The target is the bacterial small ribosomal subunit protein uS8.

Target sequence: MDTIADMFSAIKNAISRRKDYVDVPSSKIKEAILELLKKEGYIRDWERLEGEGYKKGTQYTLRIHLKYLDSRKQESAIKGMVKVSKPGRRIYVPKHSMPYVQKGLGVAILSTDAGVLTDHQARKIGKGGEVIAYIW

Starting minibinder sequence: GDDEEEEEELRIALVRIMFRLRRYIEQGKFERYPELQAELKAAKKKAKGELEKFVEFLEKKLREAMEEANQ

Modelled complex:
């Protein structure tokens, strides 16, 4: 099962093992989320691995370069991640109810009609959205 | 199963508490903090694993907000 929750589990497992990176199967939504995590400083970087023999249109591997706050890798930049399941129990945040960024309180990842955004980005452009995940 | 549904409901509740906390801080609605505290206490009894860490994080941030309001 190749879902956002699986990617989050892979990241958390890799962090617990003090790894420098973790590889997950690609999808457009995963790439969008990873770009936001990079911009917010939760991961160091990510890259698409197009190995020898890859066909156009097949699933790639995404390498996620993990970020630690200390040289001994005792403290990860990511403290926690939760994914919100879809059907019947959605959390929608209207544009006028979007709270501004509070230092140290994490970020929401939203699905909006302008794409996958953080709550900060959504507030800045005046869009509401459905909460996909929360990272802190 | 019932455990998966309970975990999902708890996850949703905690995310909603986070948004409410951020909104109360933004609006200066300090009198609403005890509501969140009671909800987190109830959630803590049900939380396991990662959700327990989420509850602990929220408790810490709420405690910090309450201390700030008393200054």
């Amino acid at each position: 099962m190749d879902t956002i929750a699986d990617m989050f589990s892979a990241i958390k497992n890799a962090i617990s093992r003090r790894k420098d990176y973790v590889d997950v199967p690609s999808s457009k939504i995963k790439e969008a989320i990873l770009e936001l995590l990079k911009k917010e400083g939760y991961i160091r970087d990510w890259e698409r691995l197009e190995g020898e023999g890859y066909k156009k249109g097949t699933q790639y591997t995404l390498r996620i370069h993990l970020k630690y706050l200390d040289s001994r890798k005792q403290e990860s930049a990511i403290k926690g991640m939760v994914k919100v399941s879809k059907p019947g129990r959605r959390i929608y945040v209207p544009k006028h109810s979007m709270p501004y960024v509070q230092k140290g309180l994490g970020v929401a990842i939203l699905s909006t009609d302008a794409g996958v955004l953080t709550d900060h980005q959504a507030r800045k452009i005046g869009k509401g959205g459905e909460v996909i995940a929360y990272i802190w | 199963g019932d455990d998966e549904e309970e975990e999902e409901e708890l996850r949703i509740a905690l995310v909603r508490i986070m948004f409410r906390l951020r909104r109360y801080i933004e609006q200066g609605k300090f009198e609403r903090y005890p509501e969140l505290q009671a909800e987190l206490k109830a959630a803590k009894k049900k939380a396991k694993g990662e959700l327990e860490k989420f509850v602990e994080f929220l408790e810490k941030k709420l405690r910090e907000a309450m201390e700030e309001a008393n200054q």

All structures and effects on binding described here are computed predictions, not measurements.

The first mutant is R22W/K61R, made on the starting design, which serves as the template until a mutant improves on it. Binder R22, in helix 1, lies against target P99, Q102 and L105, forms a salt bridge with D119 and hydrogen-bonds to Y134. Binder K61, in helix 3, touches target L105 and bonds to the G104 backbone. Following R22W/K61R, predicted binding is greatly reduced, and no reliable complex emerges. Tryptophan cannot replace the salt bridge, a plausible cause, though either change could be responsible.

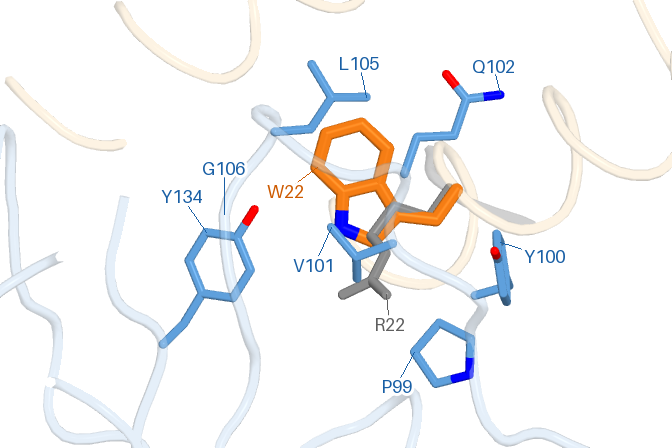
R22W near target P99, Q102, L105 and Y134, with the old side chain gray, the new one orange and target residues blue. Each close-up shows one of several predicted models, with close polar atoms joined by dashes; the text goes by what most predictions agree on, which may be fewer bonds.

F57H changes a helix 3 ring that rests on target L105 and W136. After F57H, the binder is expected to lose affinity relative to the template. Histidine keeps both contacts and adds hydrogen bonds to target Y134 and the L105 backbone, while binder R22 loses its own bond to Y134. A smaller, polar ring probably suits this hydrophobic patch less well.

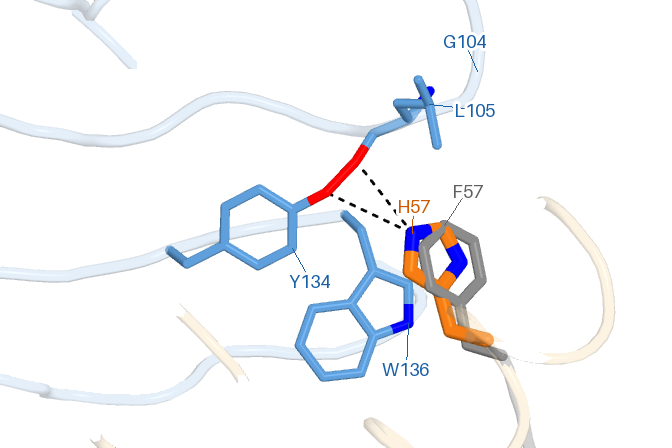
F57H beside target G104, L105, Y134 and W136.

E50F/K61S alters helix 3, where E50 forms a salt bridge with target K12 and K61 contacts target G104 and L105. With both changes introduced, modelled affinity falls sharply. F50 meets target V82 instead of K12, and the short S61 hardly reaches the loop. Losing that loop contact may matter, but the two effects cannot be separated.

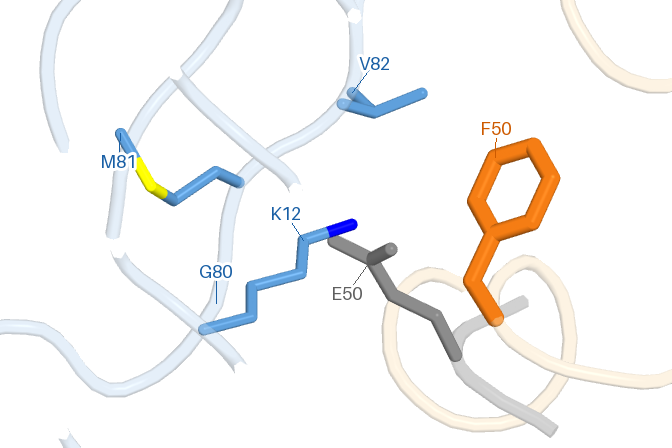
E50F with target K12, M81 and V82.

F57I puts a branched aliphatic side chain in place of the ring on target L105 and W136. Grafting it onto the template greatly loosens the predicted grip, leaving no trustworthy pose. Hydrophobicity alone seems insufficient, and the flat face of phenylalanine is probably needed too.

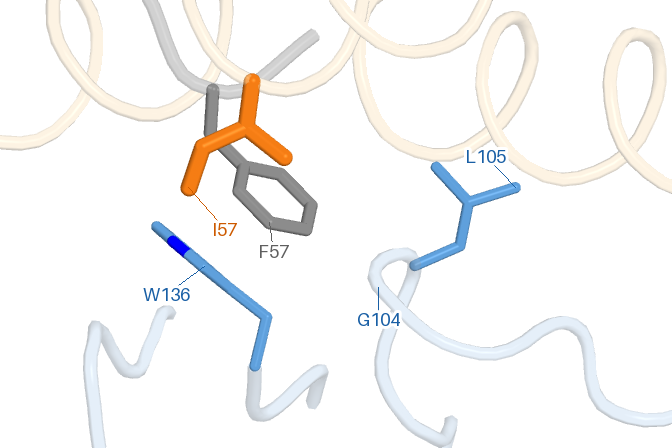
F57I near target G104, L105 and W136.

E26R reverses the charge of a helix 1 residue that touches target Y100 and pairs with target R123. Following E26R, computed binding is much weaker, and the binder cannot be placed with confidence. An arginine here would face another positive charge, so repulsion is a likely contributor.

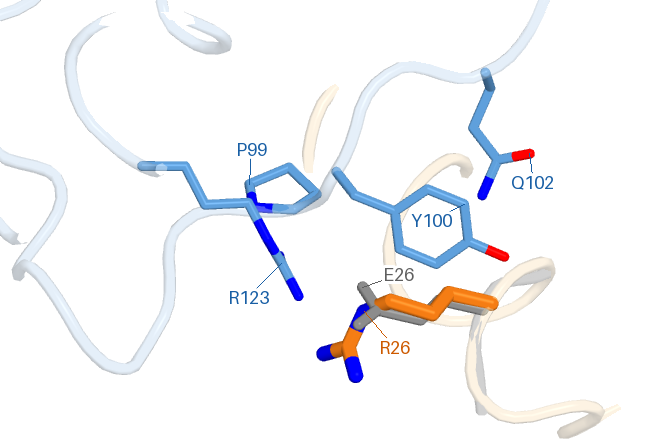
E26R overlaid on the template pose, with target P99, Y100, Q102 and R123.

E8K/F57L changes both E8, which hydrogen-bonds to target S85 from helix 1, and the ring on target L105 and W136. This mutant is predicted to show a large loss in affinity, with no dependable complex. Leucine lacks an aromatic face, as isoleucine does, and lysine cannot accept hydrogen bonds as glutamate can. Their separate costs are unknown.

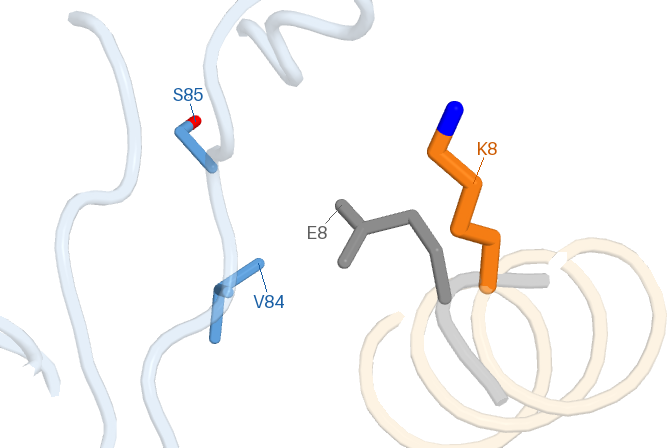
E8K beside target V84 and S85.

E26T places a short, neutral residue where glutamate meets target Y100 and R123. With E26T introduced, predicted affinity drops steeply, and again no pose is convincing. Since threonine brings no repulsion, the glutamate itself appears valuable, perhaps for its reach as well as its charge.

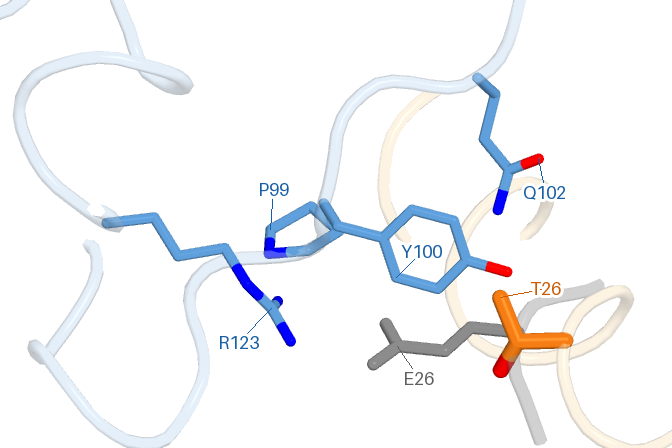
E26T overlaid on the template pose, with target P99, Y100, Q102 and R123.

V15A trims a helix 1 side chain that sits against target I91. Making this change loosens the modelled grip. Alanine touches target V84 instead, and binder F19 loses contact with target Y134. The smaller residue probably leaves this nonpolar surface underfilled.

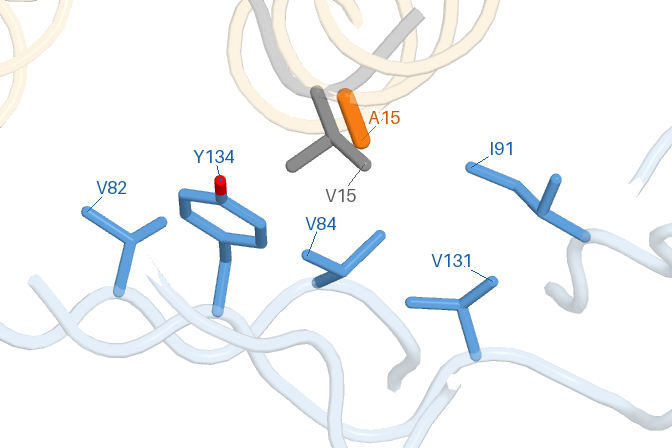
V15A among target V82, V84, I91, V131 and Y134.

R11E reverses a charge in helix 1, where arginine lies along target V82 and bonds to the K83 backbone. Following R11E, predicted binding is essentially unaltered, and the template is kept. Glutamate retains the V82 contact without the hydrogen bond, suggesting that charge matters little here. Binder E26 also exchanges its salt bridge with target R123 for contacts with P99 and V101, so that bridge may not be its whole contribution.

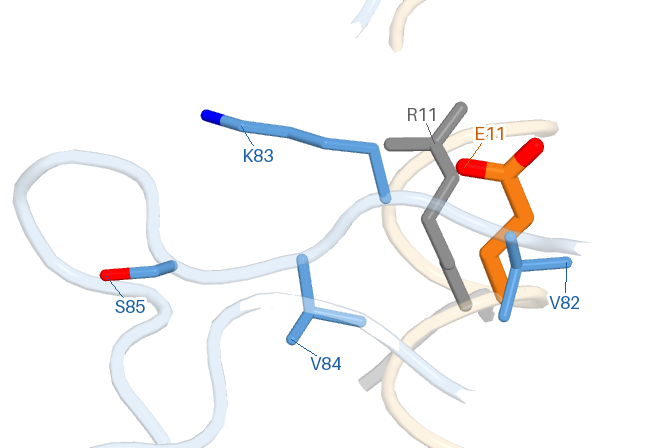
R11E alongside target V82, K83, V84 and S85.

R16M replaces a helix 1 arginine that touches target I91 and bonds to the R90 backbone. After R16M, the binder is expected to gain affinity, and this mutant becomes the template. Methionine only grazes I91, but binder R22 gains a hydrogen bond to the backbone of target V101, and binder R23 to those of H96 and M98. The benefit may come from this resettling, or from removing a positive charge near target R89 and R90.

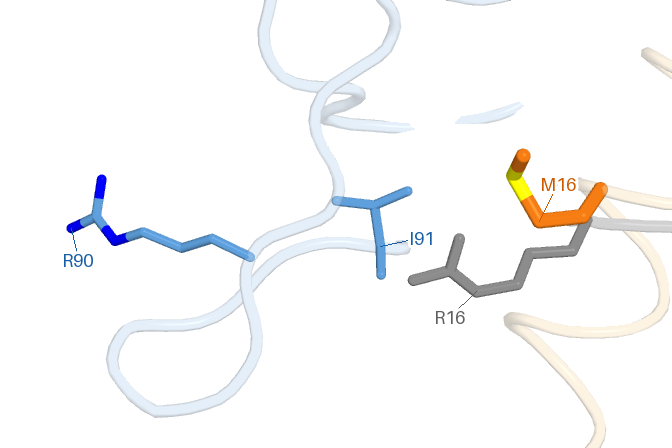
R16M next to target R90 and I91.

R23Q changes the helix 1 arginine that now bonds to the target H96 and M98 backbones and lies over S97 and P99, close to the like charge of R123. With R23Q introduced, computed affinity falls heavily. Glutamine just brushes P99 and makes neither bond. Arginine's reach to the backbone apparently outweighs any repulsion.

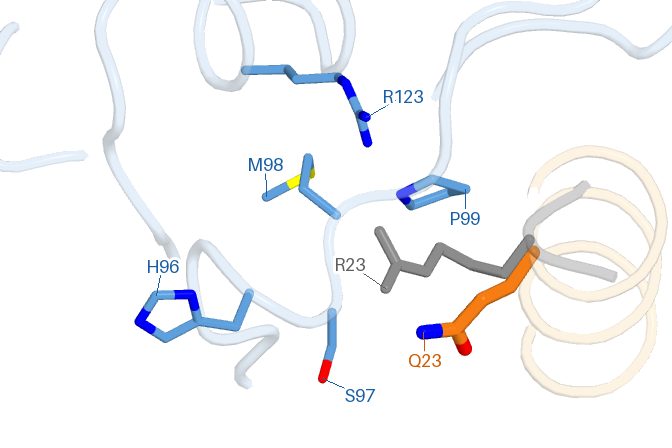
R23Q with target H96, S97, M98, P99 and R123.

F57Y adds a hydroxyl to the ring on target L105 and W136. Grafting it onto the template weakens the predicted hold considerably. Tyrosine keeps both contacts and bonds to the backbone of target G104, L105 and G106, while binder R23 loses its bond to target M98. As with histidine, extra hydrogen bonds bring no benefit, possibly because burying a polar group here costs more than they return.

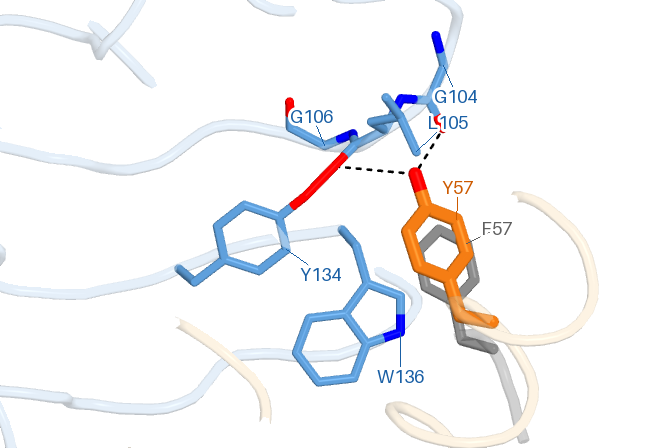
F57Y near target G104, L105, G106, Y134 and W136.

F54M swaps a helix 3 ring resting on target V82 and W136 for a flexible chain. Following F54M, modelled binding is enhanced, and the template now carries R16M/F54M. Methionine keeps the same partners. Binder M18 shifts from target L105 to W136, binder L21 reaches L105, and binder I25 meets target K103. A more pliable side chain may let both helices settle better.

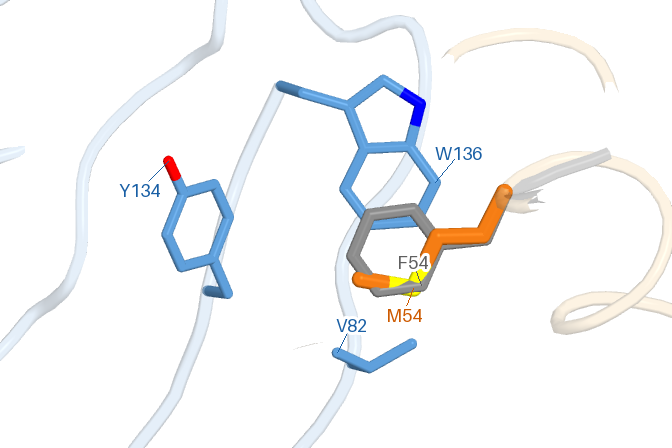
F54M with target V82, Y134 and W136.

L21H/R23D alters helix 1, where L21 touches target L105 and R23 bonds to the target H96 backbone and covers S97 and P99. The mutant is expected to show a large loss in affinity, and it yields no reliable pose. Aspartate cannot donate the backbone bond, and histidine is more polar than leucine. Either could hurt, although R23Q already shows that position 23 is sensitive.

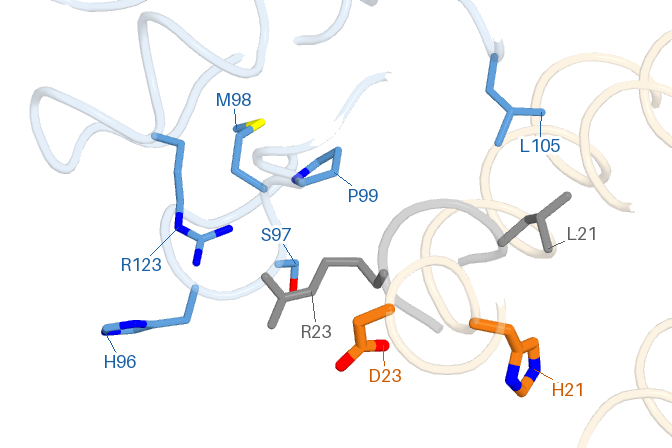
L21H/R23D overlaid on the template pose, with target H96, S97, P99, L105 and R123.

R11K/E50R changes the arginine on target V82 and the glutamate paired with target K12. With these introduced, predicted affinity rises, and both are carried into the template. K11 keeps the V82 contact and bonds to the target K83 backbone, whereas R50 has no lasting partner on the target. The K12 salt bridge appears dispensable, but this mutant alone cannot show which change helps.

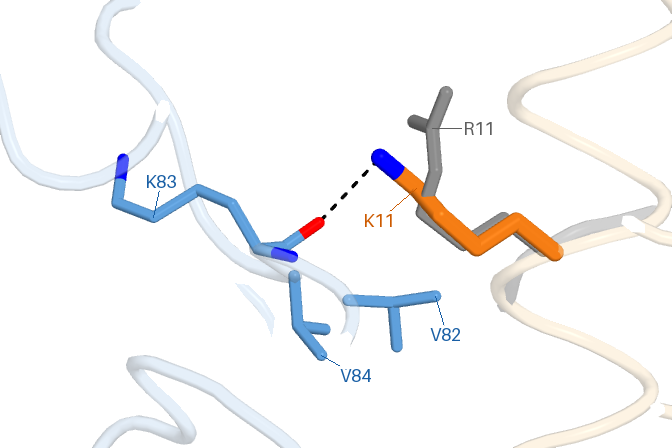
R11K beside target V82, K83 and V84.

E26D/R50E shortens the glutamate that bonds to the target Y100 backbone, touches V101 and pairs with R123, and returns the unpartnered R50 to glutamate. Grafting the pair onto the template greatly loosens its computed grip. D26 bonds to the target Y100 and V101 backbones but misses R123, and E50 bonds to the M81 backbone. Binder L21 and R23 lose their contacts with target L105 and H96, respectively. The shorter acid may pull helix 1 out of place, though it is not tested alone.

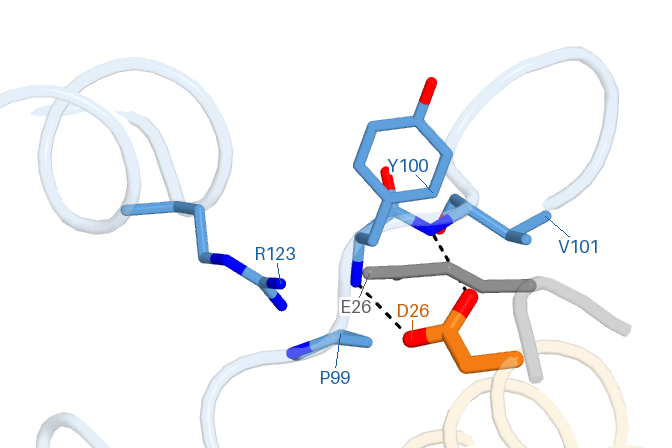
E26D with target P99, Y100, V101 and R123.

I12H replaces a helix 1 isoleucine nestled against target R89 and I91. Following I12H, predicted binding is strongly reduced. Histidine keeps those neighbours and bonds to the target V84 backbone, but binder V15, L21 and R23 lose contacts with target Y134, L105 and H96, respectively. The polar ring probably fits poorly enough to disturb the helix along its length.

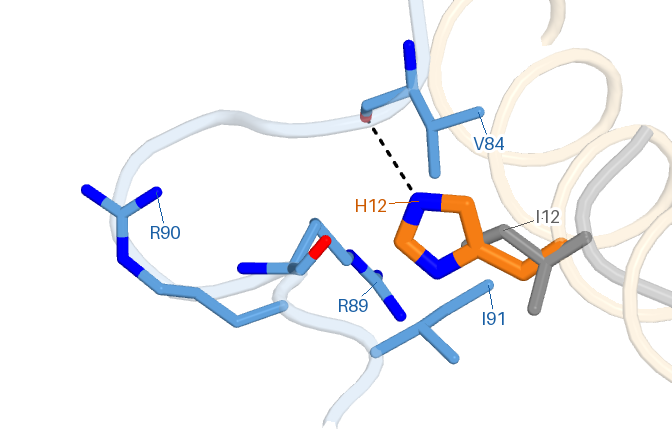
I12H among target V84, R89, R90 and I91.

R50E, on its own, restores glutamate where arginine makes no persistent target contact. After R50E, the binder is expected to lose affinity relative to the template, even though the salt bridge with target K12 returns. Arginine at 50 therefore seems to contribute to the R11K/E50R gain, for reasons the contacts do not reveal.

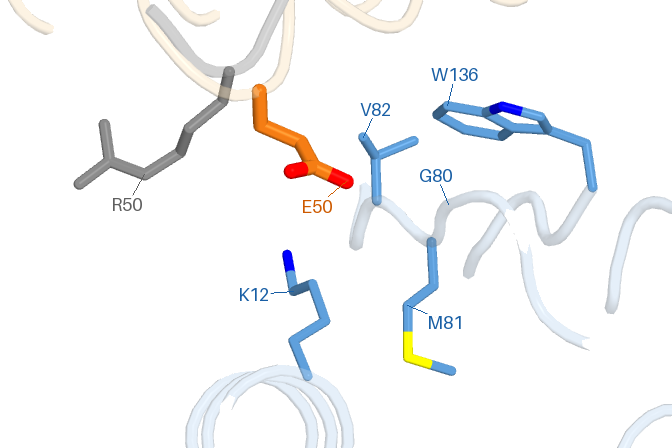
R50E near target K12, M81, V82 and W136.

The best design overall is R11K/R16M/E50R/F54M, which has a confidently modelled interface and is predicted to bind far better than the starting design.

Final sequence: GDDEEEEEELKIALVMIMFRLRRYIEQGKFERYPELQAELKAAKKKAKGRLEKMVEFLEKKLREAMEEANQ

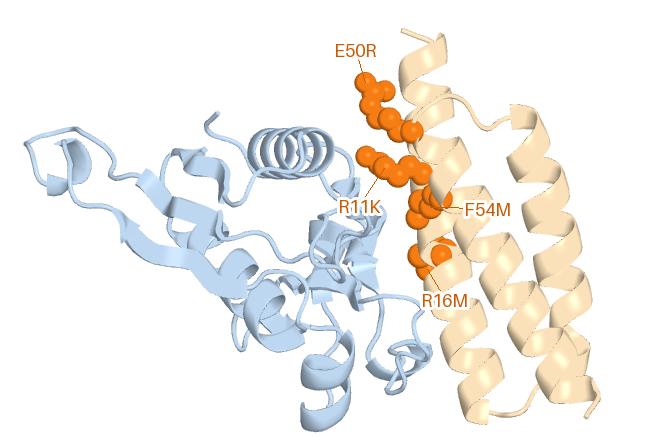
The final complex, with the target pale blue, the binder pale orange and the side chains that differ from the start as orange spheres.

For this target, the predictions favor a nonpolar core bordered by long polar side chains. On the binder, that means isoleucine at 12 against target R89 and I91, valine rather than alanine at 15, methionine at 54 on target W136, and phenylalanine at 57 on L105 and W136. Binder F19 contacts target V93, P99, A108, V131 and Y134 and looks central, though it is never varied.

Further along helix 1, the predictions favor arginine at 23 to reach the target backbone at H96, and glutamate at 26 to reach Y100, V101 and R123. Binder R22, paired with target D119, and binder L21 and K61, both on target L105, are prudent to keep, although they are changed only in double mutants. Position 11 tolerates either charge, methionine is preferred to arginine at 16, and arginine to glutamate at 50.

The predictions argue against polar rings at 12 or 57, aliphatic residues at 57, shorter side chains at 23 or 26, and a positive charge at 26. They also caution against judging a change by the hydrogen bonds or salt bridges it adds, since several mutants gain these and are still expected to bind more weakly.